The target was 5-formyltetrahydrofolate cyclo-ligase from Lactobacillaceae.

Target sequence: MEKKQLRGKQIKALNQNKDKTAEEAKQLLAKLLKTPEWQQAKTIATTVSGPFEVPTKPIIEAAQNAGKKVYLPKTMPHRQMAFLLFTDYEDLVKSDFSIPEPVYNEDNLNQKPDLVIVPGLAFAKDSNYRVGFGGGYYDRFLAQYKGKTVALVPSTMEFTSVDWEVKDHDIRIDKLITLD

Starting minibinder, 67 residues: NNMSPDERELYEELKEAALDTIEIFKIAGFSFKEALERGEFSNYMIEILQYEYGGKTVEELIEYFDQ

Predicted starting complex, target first:
């Protein structure tokens, strides 16, 4: 399947299953908290989740309650991302890409967090490939990133195998957290 | 055009993102009007679409894309 068509299909399915995804996210979070990757991480990167995604607010709260520093992305020219220290949602500003972002400050920059929680629309369990939202921002960042990656995969995002064309620059996620 | 190279690149990225958003949400079953109402476009994306389509109002863009 062409990736743009798959993205549209997945957005429709996720929108139709918002309540199911939100309920599954509770179990996925509980599993995340038990992983060595989470327990060992002092710094984590995550996102501001959209309405039909796995909610990230509980992840951020769990991290801050455990004394971990949280970093959120700001989009930069040339499809780059800057990961910047998060303290409070009130400090975020809506981006040119219609998502809340931290304000750029070099003192808050961390391009090497211990763990990156990677968002997406589809994940293949047999290969750990993902389909993102189409901008290529995570693929570019992850090509240079040497730390640990994890994705929380609700049932609507779960594929047994790739149902799309994998490109040479597509990145596998180190660990998929699933319900099973 | 009076933009710096970085400003030009960001403009082109936002234009591409806006056009992709229209298409992807149409595939998902949302009209352009519905995608706008859901907040899927930043104000800058909307301004870029208006500029690229001959200075159309938002209402004219809705009519154009939702035919």

All structures described here, and every gain, loss or lack of change, are computational estimates rather than measurements.

## Mutant 1: L14V/A28D

In the binder's first helix, Leu14 lay against target Asp96 and Phe97, and Ala28 against target Gly8, Ile11 and Lys12. Predicted affinity fell sharply, and no reliable binding arrangement emerged. Aspartate may have crowded alanine's close fit to the target helix, or valine may have fallen short of Phe97.

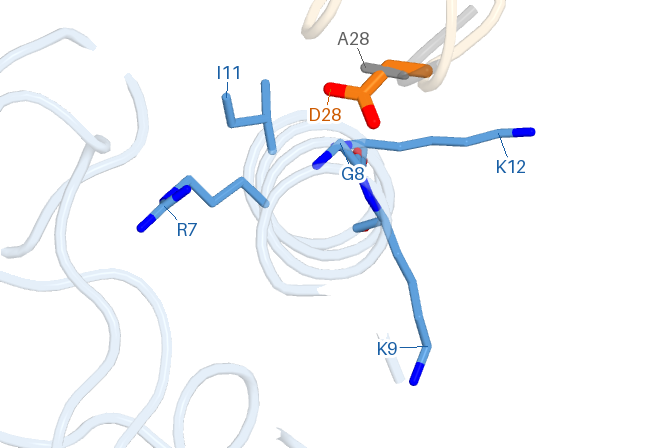
A28D laid onto the earlier pose near target Gly8, Ile11 and Lys12, with the old side chain gray, the new one orange and target residues blue. Here and below, any dashes link polar atoms that lie close in one sampled model; the discussion ignores those that don't recur across predictions.

## Mutant 2: L10Y/I27S

Binder Leu10 rested on target Phe97, while Ile27, farther along the first helix, covered target Lys4, Gln5 and Gly8. This mutant was a far poorer predicted binder than the starting design and could not be placed with confidence. Serine would give up nonpolar surface, and tyrosine may have been too bulky beside Phe97.

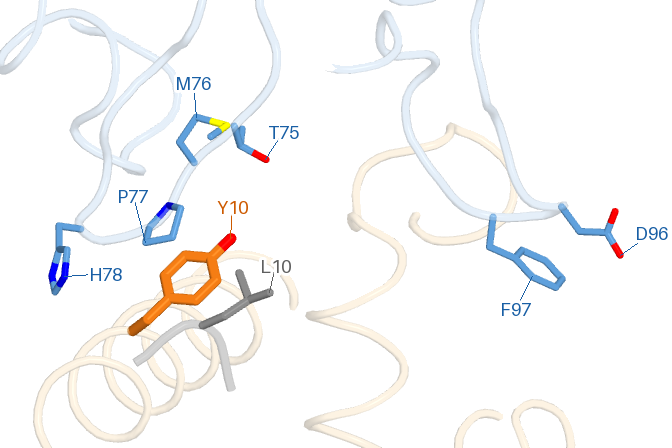
L10Y near target Pro77, His78 and Phe97.

## Mutant 3: E23R/G39E

Binder Glu23 formed a salt bridge with target Lys4, and the backbone of Gly39, in a binder loop, hydrogen-bonded to target Ser98. The pair was computed to be strongly unfavorable, leaving the interface undefined. Arginine would face a like charge in Lys4, and glutamate might not adopt the loop shape that glycine allowed.

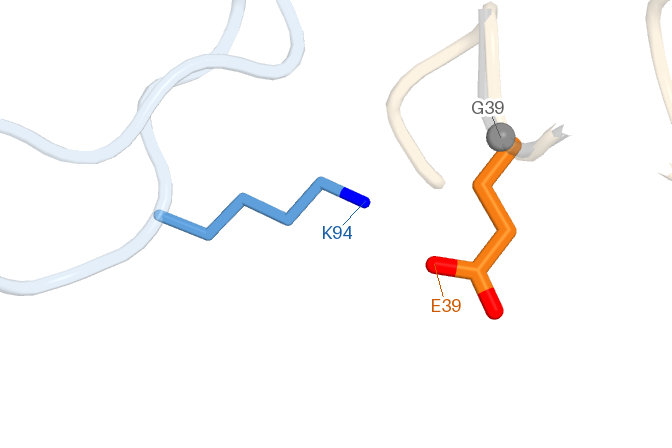
G39E laid onto the earlier pose, with target Lys94.

## Mutant 4: I27S/F41N

Binder Ile27 contacted target Lys4, Gln5 and Gly8, whereas the loop residue Phe41 only grazed target Ser98. The modelled interaction became much weaker, with no dependable pose. A second large loss involving I27S suggested that isoleucine's nonpolar bulk mattered, although neither mutant isolated it.

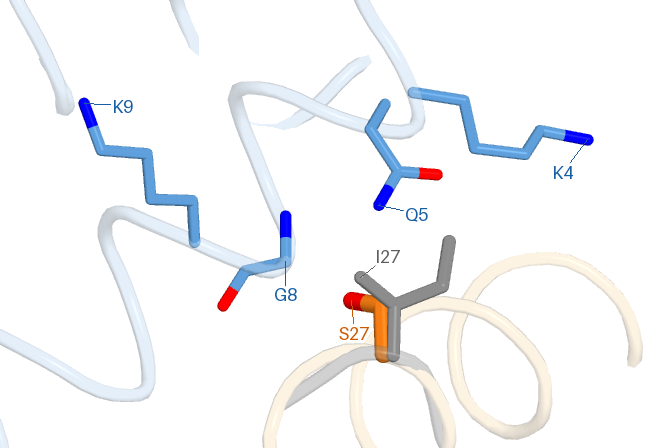
I27S laid onto the earlier pose near target Lys4, Gln5 and Gly8.

## Mutant 5: I24F/F30N

Binder Ile24 sat against target Lys4 and Arg7, and Phe30, in the loop after the first helix, against target Asn15. These substitutions were predicted to be very damaging, and the binder's position became uncertain. A rigid ring may not have fitted isoleucine's space, while asparagine offered less packing surface than phenylalanine.

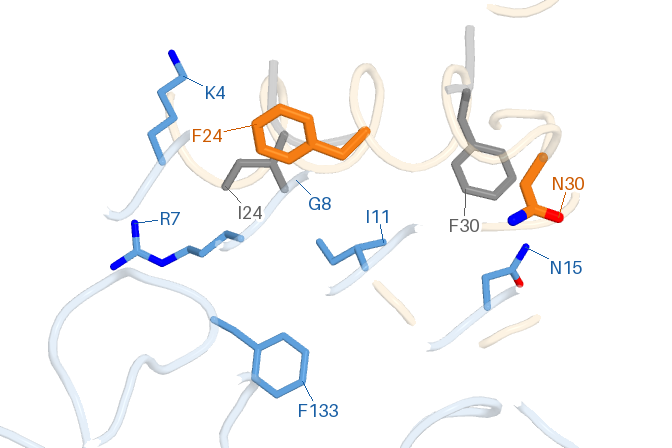
I24F and F30N with target Lys4, Arg7, Ile11 and Asn15.

## Mutant 6: E16D/F30L

Binder Glu16 made a salt bridge to target Arg79, and Phe30 leaned on target Asn15. Predicted affinity fell. Asp16 held no steady contact, perhaps for lack of reach, and Leu30 only brushed target Ile11 and Asn15.

The binder also shifted. Its Leu10 moved from target Phe97 to Pro77, and its Leu14 left target Asp96 and Phe97. New contacts from binder Glu13 to Arg79 and binder Leu36 to Phe97 apparently did not compensate.

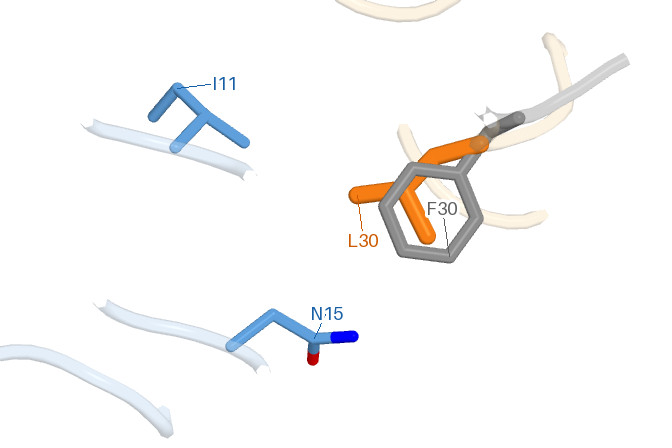
F30L beside target Ile11 and Asn15.

## Mutant 7: F25I/A28Q

Binder Phe25 and Ala28 both touched target Ile11, with Ala28 also meeting Gly8 and Lys12. The result was a much poorer predicted binder with no trustworthy placement. Since glutamine is neutral, size could explain this loss and the one involving A28D better than charge, though F25I may also have contributed.

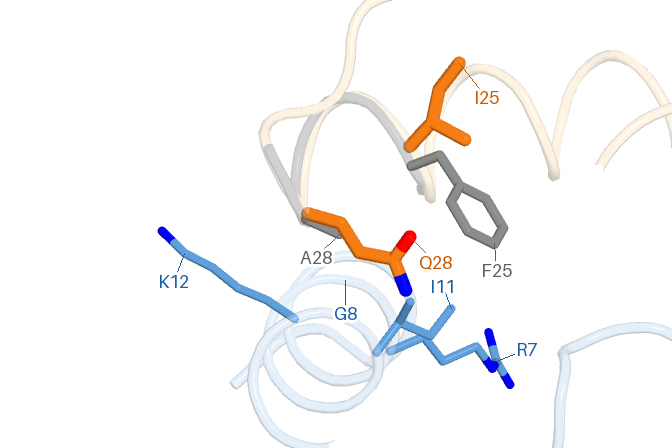
A28Q and F25I laid onto the earlier pose near target Gly8, Ile11 and Lys12.

## Mutant 8: D6N/E23D

Binder Asp6 hydrogen-bonded to target His78, and Glu23 paired with target Lys4. The substitutions were computed to be unfavorable. Asp23 kept the salt bridge, but Asn6 scarcely reached His78. Binder Leu10 lost target Phe97, and binder Gly39 and Ser42 lost their contacts with target Ser98. Even these conservative changes seemed to loosen distant parts of the interface.

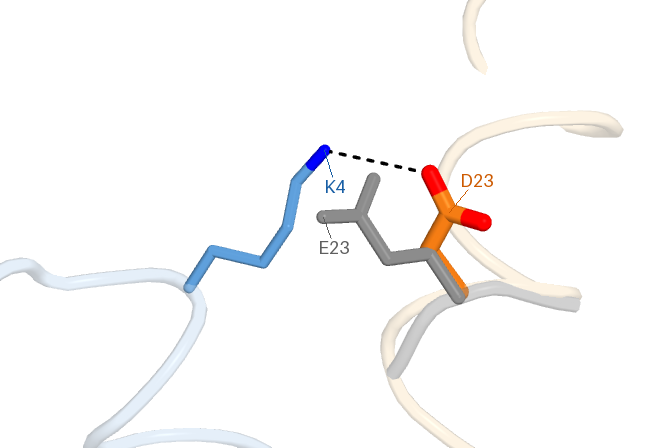
E23D beside target Lys4.

## Mutant 9: L14H/E40Y

Binder Leu14 touched target Asp96 and Phe97, while the loop residue Glu40 skimmed target Ser98. The modelled interaction got weaker, and the binder took a different pose. His14 hydrogen-bonded to the backbone of target Gly135 and lay against Tyr137. Tyr40 met target Pro51, Phe52 and Phe133 and hydrogen-bonded to Glu53. These new contacts were presumably worth less than the arrangement they replaced.

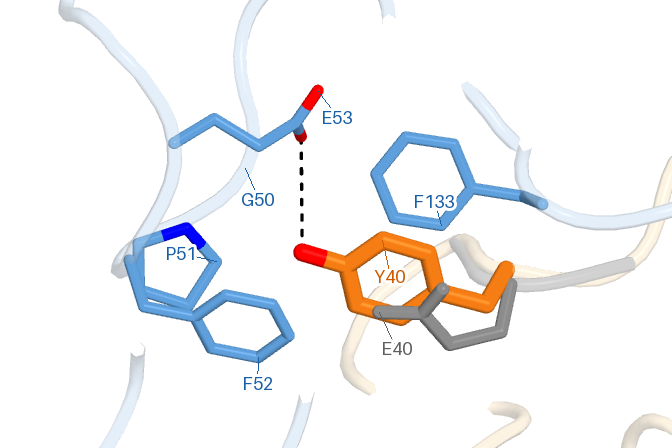
E40Y near target Pro51, Phe52, Glu53 and Phe133, with the old binder laid onto the new pose.

## Mutant 10: I24H/A28E

Binder Ile24 and Ala28 faced the same target helix, the former at Lys4 and Arg7, the latter at Gly8, Ile11 and Lys12. Predicted affinity dropped steeply, and the starting design remained the best design so far. No contacts could be assigned reliably. Despite the nearby positive charges, this surface appeared to need a close nonpolar fit at one or both positions.

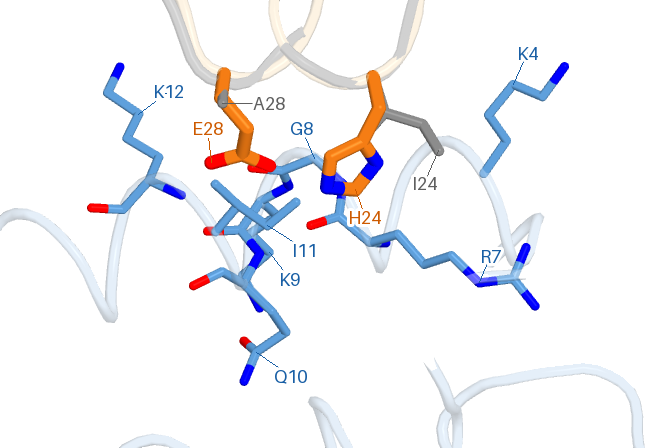
I24H and A28E laid onto the earlier pose along target Lys4, Arg7, Gly8, Ile11 and Lys12.

## Mutant 11: F25M/Y44R

Binder Phe25 contacted target Ile11, and Tyr44, in the third helix, lay against target Asp96. This mutant was a better predicted binder, and both substitutions were carried forward.

Met25 touched Ile11 only lightly, and Arg44 stayed against Asp96. Binder Asp6 and Asp20 gained packing with target Pro77 and Lys4, respectively, and binder Glu13 gained a salt bridge to target Arg79, while binder Gly39 lost its bond to target Ser98. Arginine's charge plausibly suited Asp96, but no salt bridge appeared there, and neither substitution was tested alone.

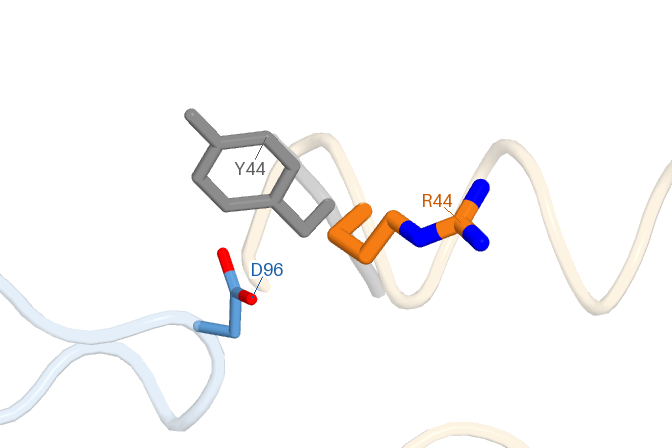
Y44R beside target Asp96.

## Mutant 12: L14I/R44I

In the best design so far, Leu14 and Arg44 both met target Asp96, and Leu14 also reached Phe97. The two isoleucines were predicted to be severely damaging, and no convincing complex formed. Branching near the backbone may have spoiled leucine's fit, while R44I removed a positive charge beside an acidic residue.

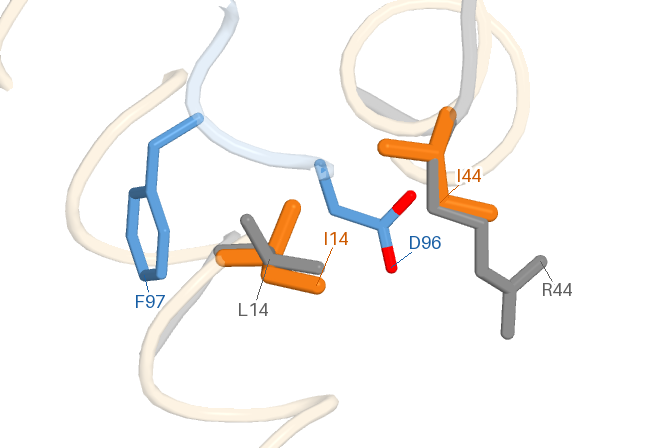
L14I and R44I laid onto the earlier pose near target Asp96 and Phe97.

## Mutant 13: L14R/R44Y

Arginine replaced binder Leu14, next to target Asp96 and Phe97, and binder Arg44, also against Asp96, reverted to tyrosine. The modelled interaction became far weaker, with no reliable pose. Tyr44 had supported a defined interface in the starting design, so placing a charge beside the Phe97 ring was the likelier cause.

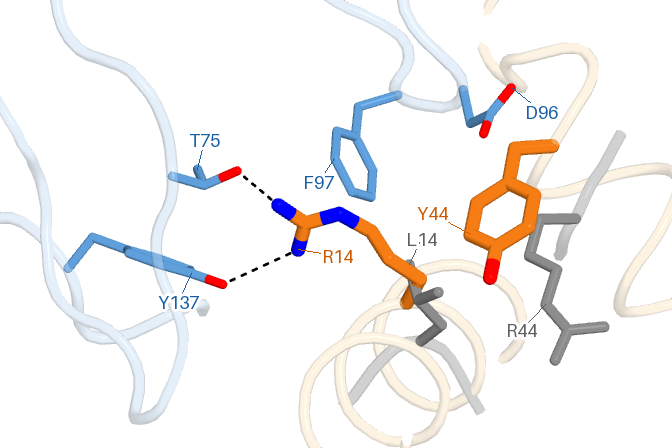
L14R and R44Y with target Asp96, Phe97 and Tyr137.

## Mutant 14: E13I/Y51E

Binder Glu13 formed a salt bridge with target Arg79 and a hydrogen bond with target Tyr137, whereas Tyr51, in the third helix, had no lasting target contact. Predicted affinity rose, making this the best design so far.

Ile13 nestled against target Arg79 and Phe97, binder Glu9 gained a hydrogen bond to the backbone of target His78, and Glu51 made no steady contact. More nonpolar cover on Phe97 may have outweighed the lost polar bonds, since burying a carboxylate carries a desolvation cost. An indirect contribution from Y51E remained possible.

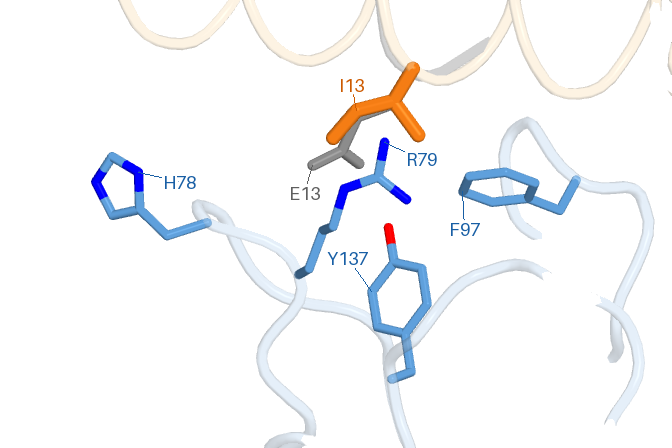
E13I among target His78, Arg79, Phe97 and Tyr137.

## Mutant 15: D20E/I24G

Binder Asp20 made a salt bridge to target Lys4, and Ile24 lay along target Lys4 and Arg7. Against the best design so far, the pair was computed to be highly unfavorable, and the binding geometry was unresolved. Glycine removes the side chain and tends to destabilize helices, making it the more probable cause, though D20E was not separated from it.

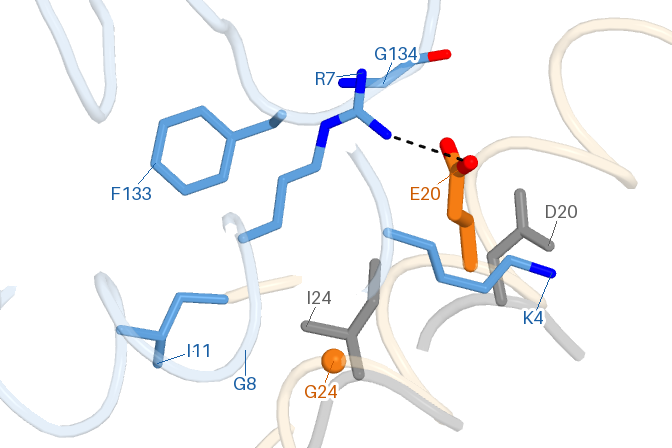
I24G and D20E laid onto the earlier pose near target Lys4, Arg7, Gly8 and Ile11.

## The final design

The best design overall was mutant 14, carrying E13I/F25M/Y44R/Y51E. It was a far better predicted binder than the start, with a confidently modelled interface.

Final sequence: NNMSPDERELYEILKEAALDTIEIMKIAGFSFKEALERGEFSNRMIEILQEEYGGKTVEELIEYFDQ

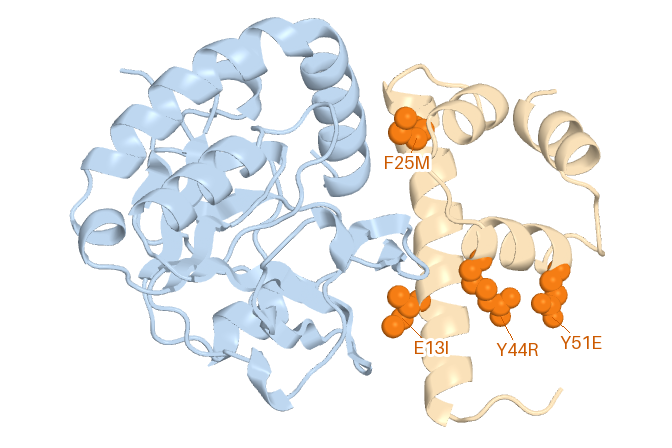
The final complex, with the target pale blue, the binder pale orange and side chains that differ from the start as orange spheres.

## What the predictions favor

Because substitutions came in pairs, preferences at single positions are inferences. The predictions favor a nonpolar cluster around target Phe97, built from binder Leu10, Ile13, Leu14, Ala17 and Met45. Along the target's N-terminal helix, they favor isoleucine at binder positions 24 and 27 and a small alanine at 28, with Met25 accommodated beside target Ile11.

Around these patches, they favor complementary polar side chains: binder Asp20 and Glu23 for target Lys4, Glu16 for target Arg79, Glu9 for target His78, and Ser42 and Arg44 for target Asp96. A salt bridge need not be kept where nonpolar packing is available, as position 13 suggested.

They argue against shortening binder Glu16, reversing the charge of Glu23 or reducing Ile27 to serine. Most consistently, they argue against replacing binder Leu14 or Ile24 and against larger polar side chains at Ala28: every mutant with such a change was a poorer predicted binder.